Q: The target is an immunoglobulin I-set domain protein from Metastrongylidae, with this sequence: MDLVVITSPSIQPEKLNITAELRKTVVLPCDAIGIPEPVISWVKAPSNRIEPNEKYQFIGTSLAVRNVLPTDTGFYHCIAKSEAGQAIGYRHLLVDSEFEDADPSYIYTTR

The starting binder is this nanobody: EVQLVESGGGVVQPGGSLRLSCVASRITFNPYIMAWYRQTPGNQRDWLATIYRGLPPFYADSVKGRFTVSRDNAKNTVYLQMNSLRPEDTALYYCRDVIDDYWGQGTLVTVSS

Computed backbone of the complex, before any changes:
């Protein structure tokens, strides 16, 4: 008799800060493990579900953000979901901008 | 499969308060990201607030300081506390499971004297 083992999804690392050069493509990794294998979704905070298009490409579980601009700075969350549960990975993208800073109101940790 | 049901809408005077509830009726898991929207006739739905598990909530500028979103994970319920209501807050209010893109049927809020 075979035992069915399920384990809640887990994303490593849970939090990751990424800097990107203007007009380049940057890849936000989301390494999720779990049994059964989780499905990954991406959200740009606060609630913009990301769909594949000219700007966003999914590469496996990772998100590629193409032709990055200062307005792409922000929090991108990957959500791993299976019948065993859910997990979230936090990705803070900072696009190098000579004259614009990220809005700190979206920082997911407070000091 | 998730079904979302909003409640708590009604008629209230300007300056009044209401508390909306959004209950998920058949969930194996607590949704990670829930959001509130509102809609007036002939317009697109406007985002109001988003709440994650384990993060502070996000608010649209139009409601910041007046509206508070919260959640009770044990009850699979998300709340929207609306204070200092104005006639322009009159709308149909929806909750949304952002990841699975489920929407409730809406609850009507009318703010009039």

A: Every structure and every effect on binding discussed here is a computed prediction, not a measurement.

Q: The first round is N30->S/R53->M, numbering sequentially along each chain. In the binder's CDR1, N30 makes a backbone hydrogen bond to target Q86, while R53 in CDR2 has no steady partner. What happens?

A: The pair is predicted to stabilize the complex greatly, and this design becomes the incumbent. S30 keeps the backbone bond, and M53 only grazes target Q86. These contacts don't explain the gain, and neither mutation can be credited alone.

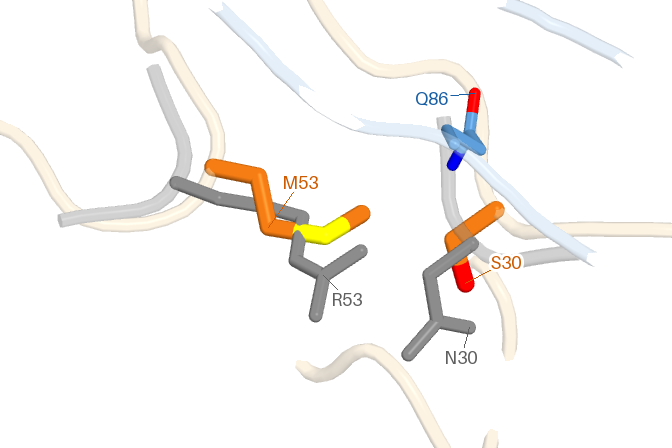
N30->S/R53->M is shown with target Q86, with old side chains gray, new ones orange and target residues blue. In every panel, a dashed line is a polar contact in that particular model; a bond that most other predictions lack is treated as absent in the text.

Q: Binder F58, in CDR2, rests against target A45 and P46. What does F58->Q do?

A: The modelled interaction gets weaker, so F58 stays. Glutamine still meets target P46 but not A45, and among other shifts, binder Y52 loses its hydrogen bond to target H77. An aromatic ring probably covers this nonpolar stretch of loop better than an amide.

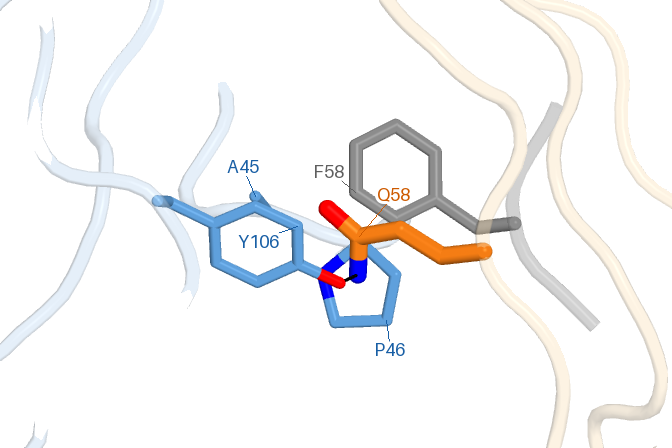
F58->Q is shown with target A45, P46 and Y106.

Q: T50, also in the binder's CDR2, lies against P46 and S47 of that target loop. How does T50->N fare?

A: It is predicted to be strongly deleterious and is dropped. The binder can't be placed reliably, so there are no new contacts to read. Perhaps the site suits threonine's compact, branched shape better than a longer, more polar group.

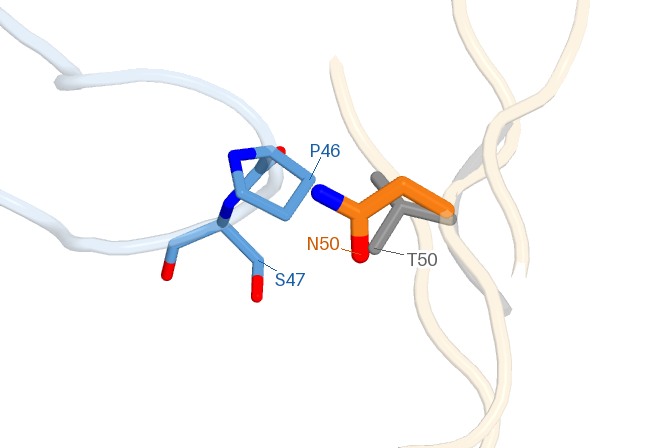
T50->N is overlaid on the earlier design's pose, beside target P46 and S47.

Q: In CDR1, binder Y32 lies along the target strand at Q86, A87 and I88. What about Y32->L?

A: That is predicted to be neutral, and the incumbent keeps tyrosine. Leucine touches target I79 and Q86, giving up A87 and I88. It may simply trade one patch of nonpolar contact for another.

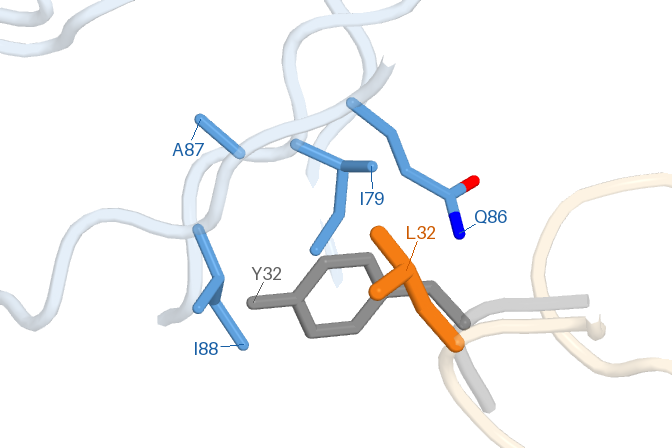
Y32->L appears with target I79, Q86, A87 and I88.

Q: Nearby, binder F29 covers target E83, A84, G85 and Q86. What comes of F29->S?

A: The variant is expected to be a weaker binder, so it is set aside. Serine only brushes target K81 and Q86. It is probably too small to replace a broad ring lying over the turn, where alanine and glycine leave the backbone accessible.

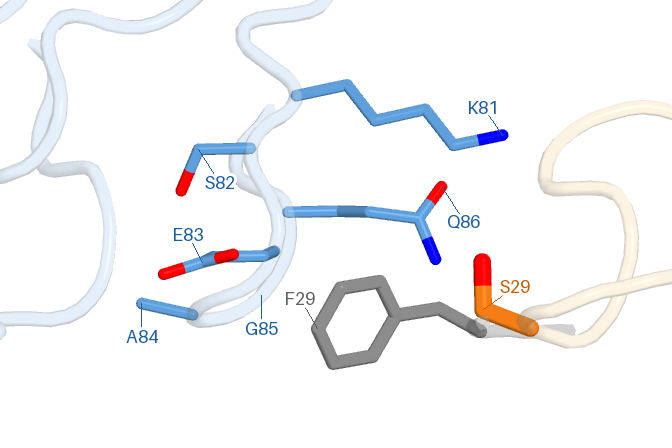
F29->S is shown with the target stretch from K81 to Q86.

Q: The next round is Y32->K/I33->A. Binder Y32 contacts target Q86 through I88, and its neighbour I33 sits on target V43 and I79. What is the result?

A: Together they are predicted to destabilize the complex severely, and neither is kept. No dependable binding pose emerges. Putting a charge beside a hydrophobic strand surface while shrinking the side chain that covers it could be costly, but the effects can't be separated.

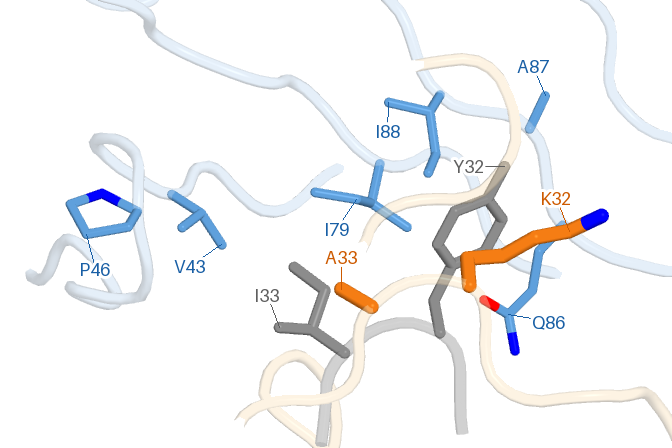
Y32->K/I33->A is shown with target residues including V43, I79, Q86 and I88.

Q: Binder Y52 leans on target H77 and hydrogen-bonds to it and to the backbone of target P46. In CDR3, D100 forms a salt bridge with target K81. What follows from Y52->I/D100->N?

A: The modelled interaction gets much weaker, and the incumbent stands. I52 only skims target H77 and I88, and N100 hardly reaches target K81. Isoleucine has no hydroxyl and asparagine no charge, so either loss, or both, may be responsible.

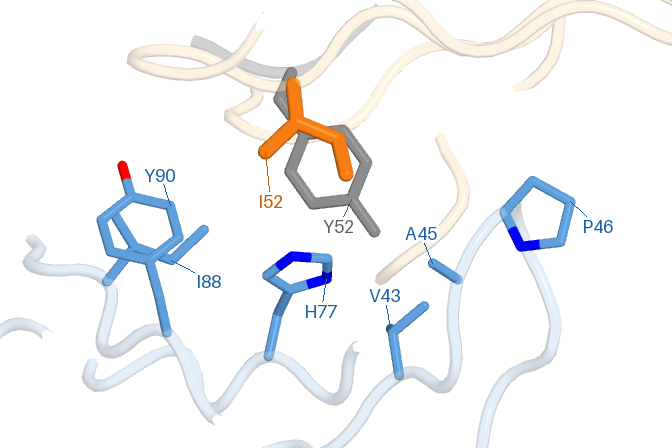
Y52->I is shown with target residues including P46, H77 and I88.

Q: Binder I99 in CDR3 contacts target S41 and I79, with a backbone hydrogen bond to target R49. How does I99->V do?

A: It is predicted to be beneficial, and V99 joins the incumbent. Valine keeps the backbone bond and the I79 contact but leaves S41. Target S47 now hydrogen-bonds to binder T50 instead of framework Y37. A shorter side chain may let the interface settle differently, though the contacts give no clear cause.

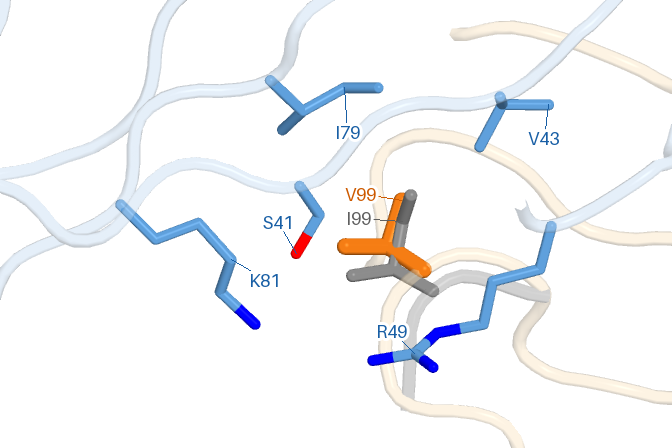
I99->V appears with target S41, V43, R49, I79 and K81.

Q: That valine touches target I79 and bonds through backbone to R49. What if the next mutation is V99->E?

A: This is expected to be a stronger binder, and it becomes the incumbent. E99 keeps those contacts, adds a backbone hydrogen bond with target S41, and forms a salt bridge with target K81. Glutamate plausibly fits because its methylenes can lie on I79 while its carboxylate reaches the lysine. Binder Y32 also gains contact with target I79 and a hydrogen bond to the Q86 backbone.

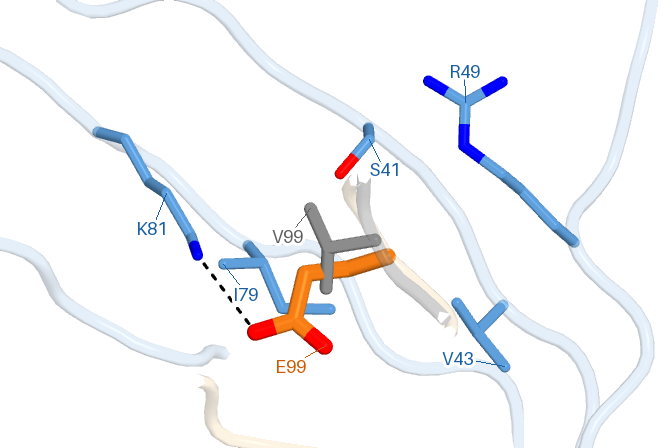
V99->E appears with target S41, V43, R49, I79 and K81.

Q: Binder D100 pairs with target K81 as well. What does D100->Y do?

A: It is predicted to be very harmful, so aspartate stays. The variant has no trustworthy placement on the target. The lost charge, the ring's bulk or both could be at fault.

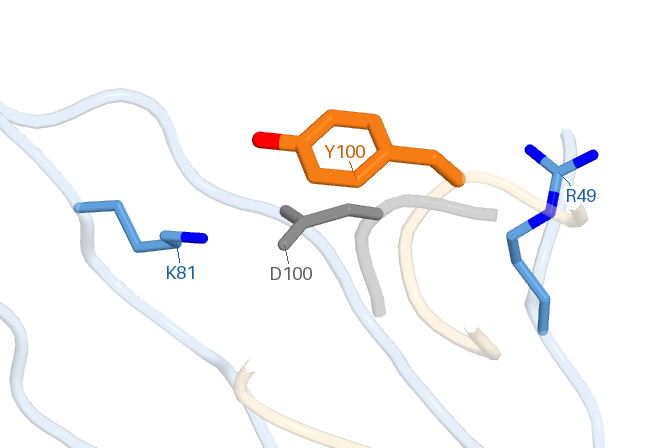
D100->Y is shown with target R49 and K81.

Q: And D100->S, which puts a small side chain in place of that same partner of target K81?

A: This too is predicted to be strongly deleterious and is dropped. Serine makes only glancing contact with target R49, and the salt bridge from this position is gone. Since small and large replacements both fare poorly, the missing charge is the likelier cause, even with binder E99 next door.

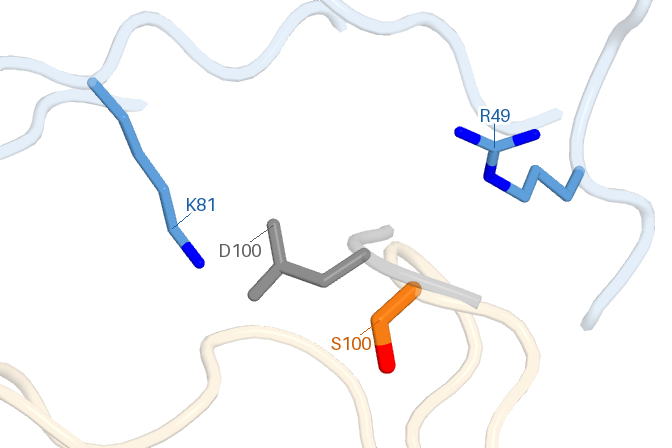
D100->S is shown with target R49 and K81.

Q: Back in CDR2, binder Y52 hydrogen-bonds to target H77 and the P46 backbone, while L55 lightly touches target H77 and Y90. How about Y52->F/L55->N?

A: The modelled interaction gets far weaker, leaving the incumbent unchanged. F52 still rests on H77 but lacks tyrosine's hydrogen bonds, and N55 just grazes target Y90 and Y108. The missing hydroxyl is a reasonable suspect, though this round doesn't isolate it.

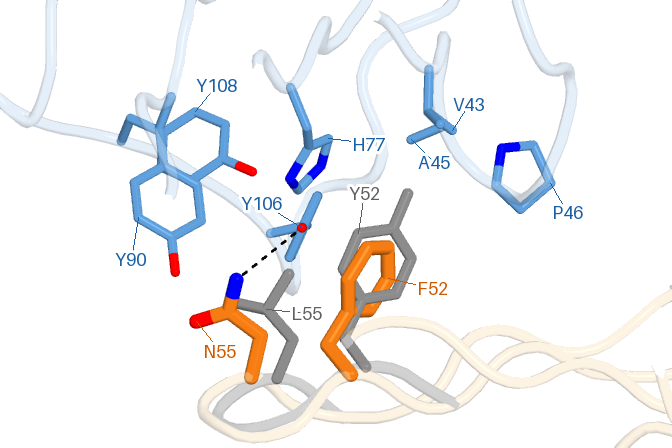
Y52->F/L55->N is shown with target residues including P46, H77, Y90 and Y108.

Q: Binder S30 has a backbone hydrogen bond to target Q86. What happens with S30->D?

A: It is predicted to destabilize the complex greatly, and serine stays. The binder adopts a different pose, in which D30 has no steady partner. A backbone bond doesn't necessarily leave the side chain free to vary: aspartate's charge might disturb how CDR1 sits.

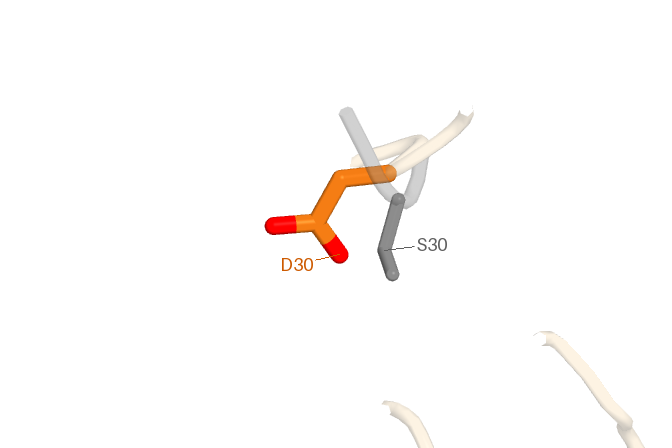
S30->D is shown with the old binder overlaid on the new pose and no target residue near enough to draw.

Q: The next binder residue, P31, makes only faint contact with target K81. What does P31->I give?

A: The variant is expected to be a much weaker binder and is discarded. It can't be positioned with any confidence. Proline restricts the backbone, so its value may lie in shaping CDR1 more than in touching the target.

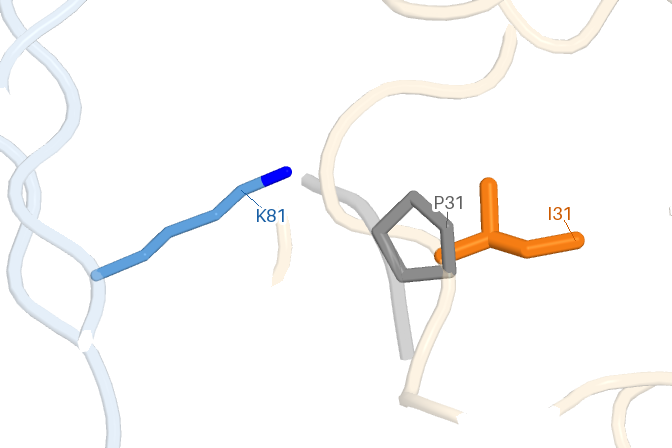
P31->I is shown with target K81.

Q: Next is S30->Y/V98->F. Binder S30 bonds through backbone to target Q86, and V98 in CDR3 sits against target V43 and S47. How does that turn out?

A: The combination is predicted to be very harmful, and neither mutation is carried forward. No reliable pose is found. Both put a large ring in place of a small side chain, so crowding is plausible at either site.

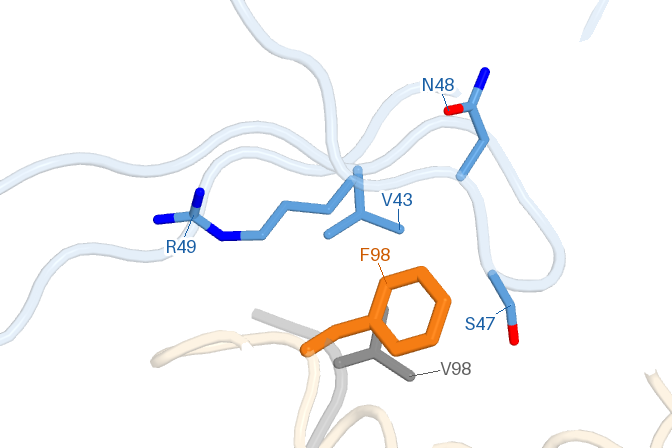
V98->F is overlaid on the earlier design's pose, beside target V43, S47, N48 and R49.

Q: Binder F29 spans target E83 to Q86, and I33 now touches target V43. What about F29->L/I33->F?

A: The modelled interaction gets much weaker, so the incumbent holds. L29 reaches only target G85 and Q86, while F33 spreads over target V43, H77, I79 and I88. Binder Y32 loses its hydrogen bond to the target's Q86 backbone. Uncovering the turn may cost more than the new ring supplies, or that ring may displace CDR1.

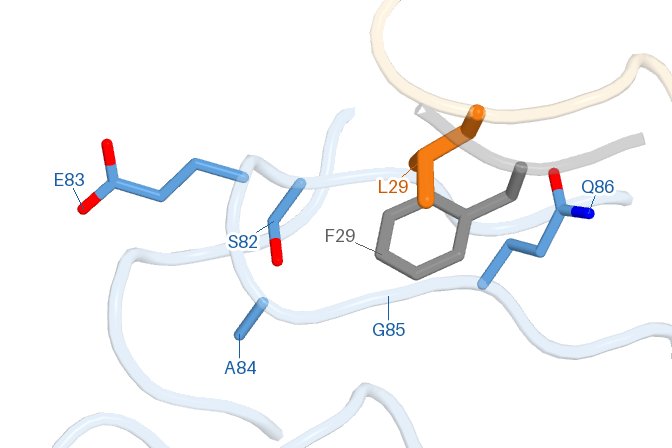
F29->L is shown with the target stretch from S82 to Q86.

Q: Returning to binder P31 and its slight contact with target K81, what does P31->M do?

A: It is predicted to be highly deleterious, and proline stays. M31 finds no steady partner, the pose shifts, and binder F29 comes away from target A84, G85 and Q86. With both branched and flexible replacements disfavored, proline probably holds the loop so that its neighbours meet the target.

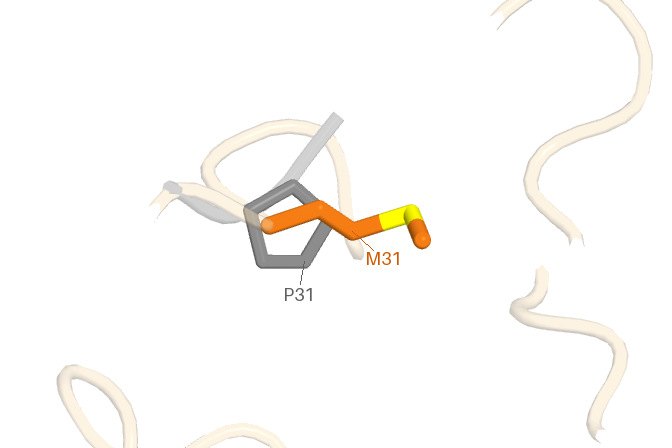
P31->M is shown with the old binder overlaid on the new pose and no target residue within drawing range.

Q: Binder Y32 now contacts target I79 and Q86 through I88, hydrogen-bonding to the backbone of Q86 and A87. Binder Y52 still bonds to target P46 and H77. What comes of Y32->L/Y52->I?

A: The pair is predicted to destabilize the complex, and both tyrosines stay. L32 touches target I79 and Q86, and I52 touches target H77, but the tyrosines' hydrogen bonds vanish, which probably accounts for the decline. Y32->L alone is predicted to be harmless in an earlier design, hinting at position 52, but Y32 has more to lose in this one.

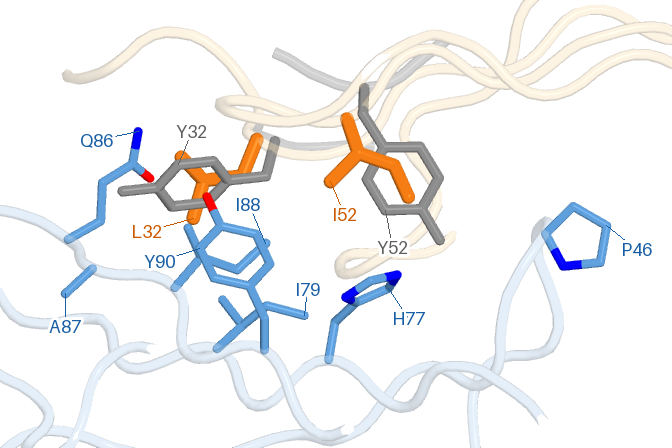
Y32->L/Y52->I is shown with target residues including P46, H77, I79 and Q86.

Q: And Y52->F alone, at the binder residue that rests on target H77 and hydrogen-bonds to it and the P46 backbone?

A: That is expected to be a far weaker binder, so tyrosine is retained. The ring still lies on H77, but its hydrogen bonds are gone, which points to the hydroxyl as the important part. Every variant lacking it here falls behind, although the contacts don't explain why Y32->L/Y52->I suffers less.

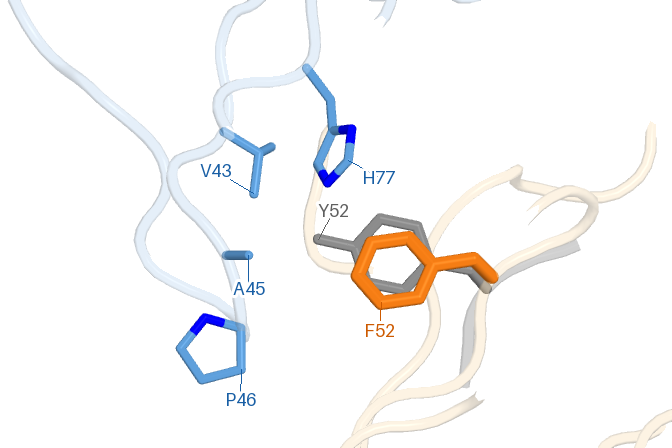
Y52->F is shown with target V43, A45, P46 and H77.

Q: Which design comes out best overall?

A: It carries N30->S/R53->M/I99->E, with position 99 reached by way of valine. It is expected to be a much stronger binder than the start, and its interface is predicted with confidence. Its sequence is: EVQLVESGGGVVQPGGSLRLSCVASRITFSPYIMAWYRQTPGNQRDWLATIYMGLPPFYADSVKGRFTVSRDNAKNTVYLQMNSLRPEDTALYYCRDVEDDYWGQGTLVTVSS

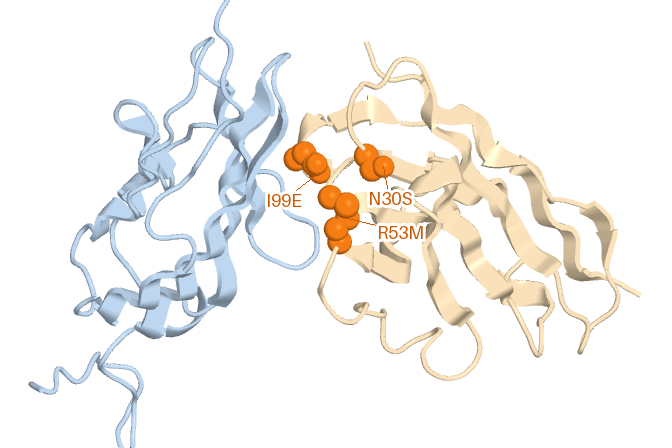
The whole final complex is shown with the target pale blue, the binder pale orange and the side chains that differ from the start as orange spheres.

Q: So what does this target want from a binder?

A: The predictions favor acidic side chains at binder positions 99 and 100, both facing target K81. In CDR2 they favor tyrosine at 52, hydrogen-bonding to target H77 and the P46 backbone, with compact T50 and aromatic F58 against the target's P46 loop. In CDR1 they favor phenylalanine at 29 over the target's E83 to Q86 turn, and proline at 31. Binder S30 and M53 are favored as a pair. Binder Y32 lies along the target's Q86 strand, though leucine is tolerated in an earlier design. Binder I33 and V98 cover target V43, but the case for keeping these aliphatic comes only from paired mutations.

The predictions disfavor removing the charge at 100, the hydroxyl at 52 or the rings at 29 and 58. They also argue against asparagine at 50, aspartate at 30 and replacing P31, however little that proline touches the target.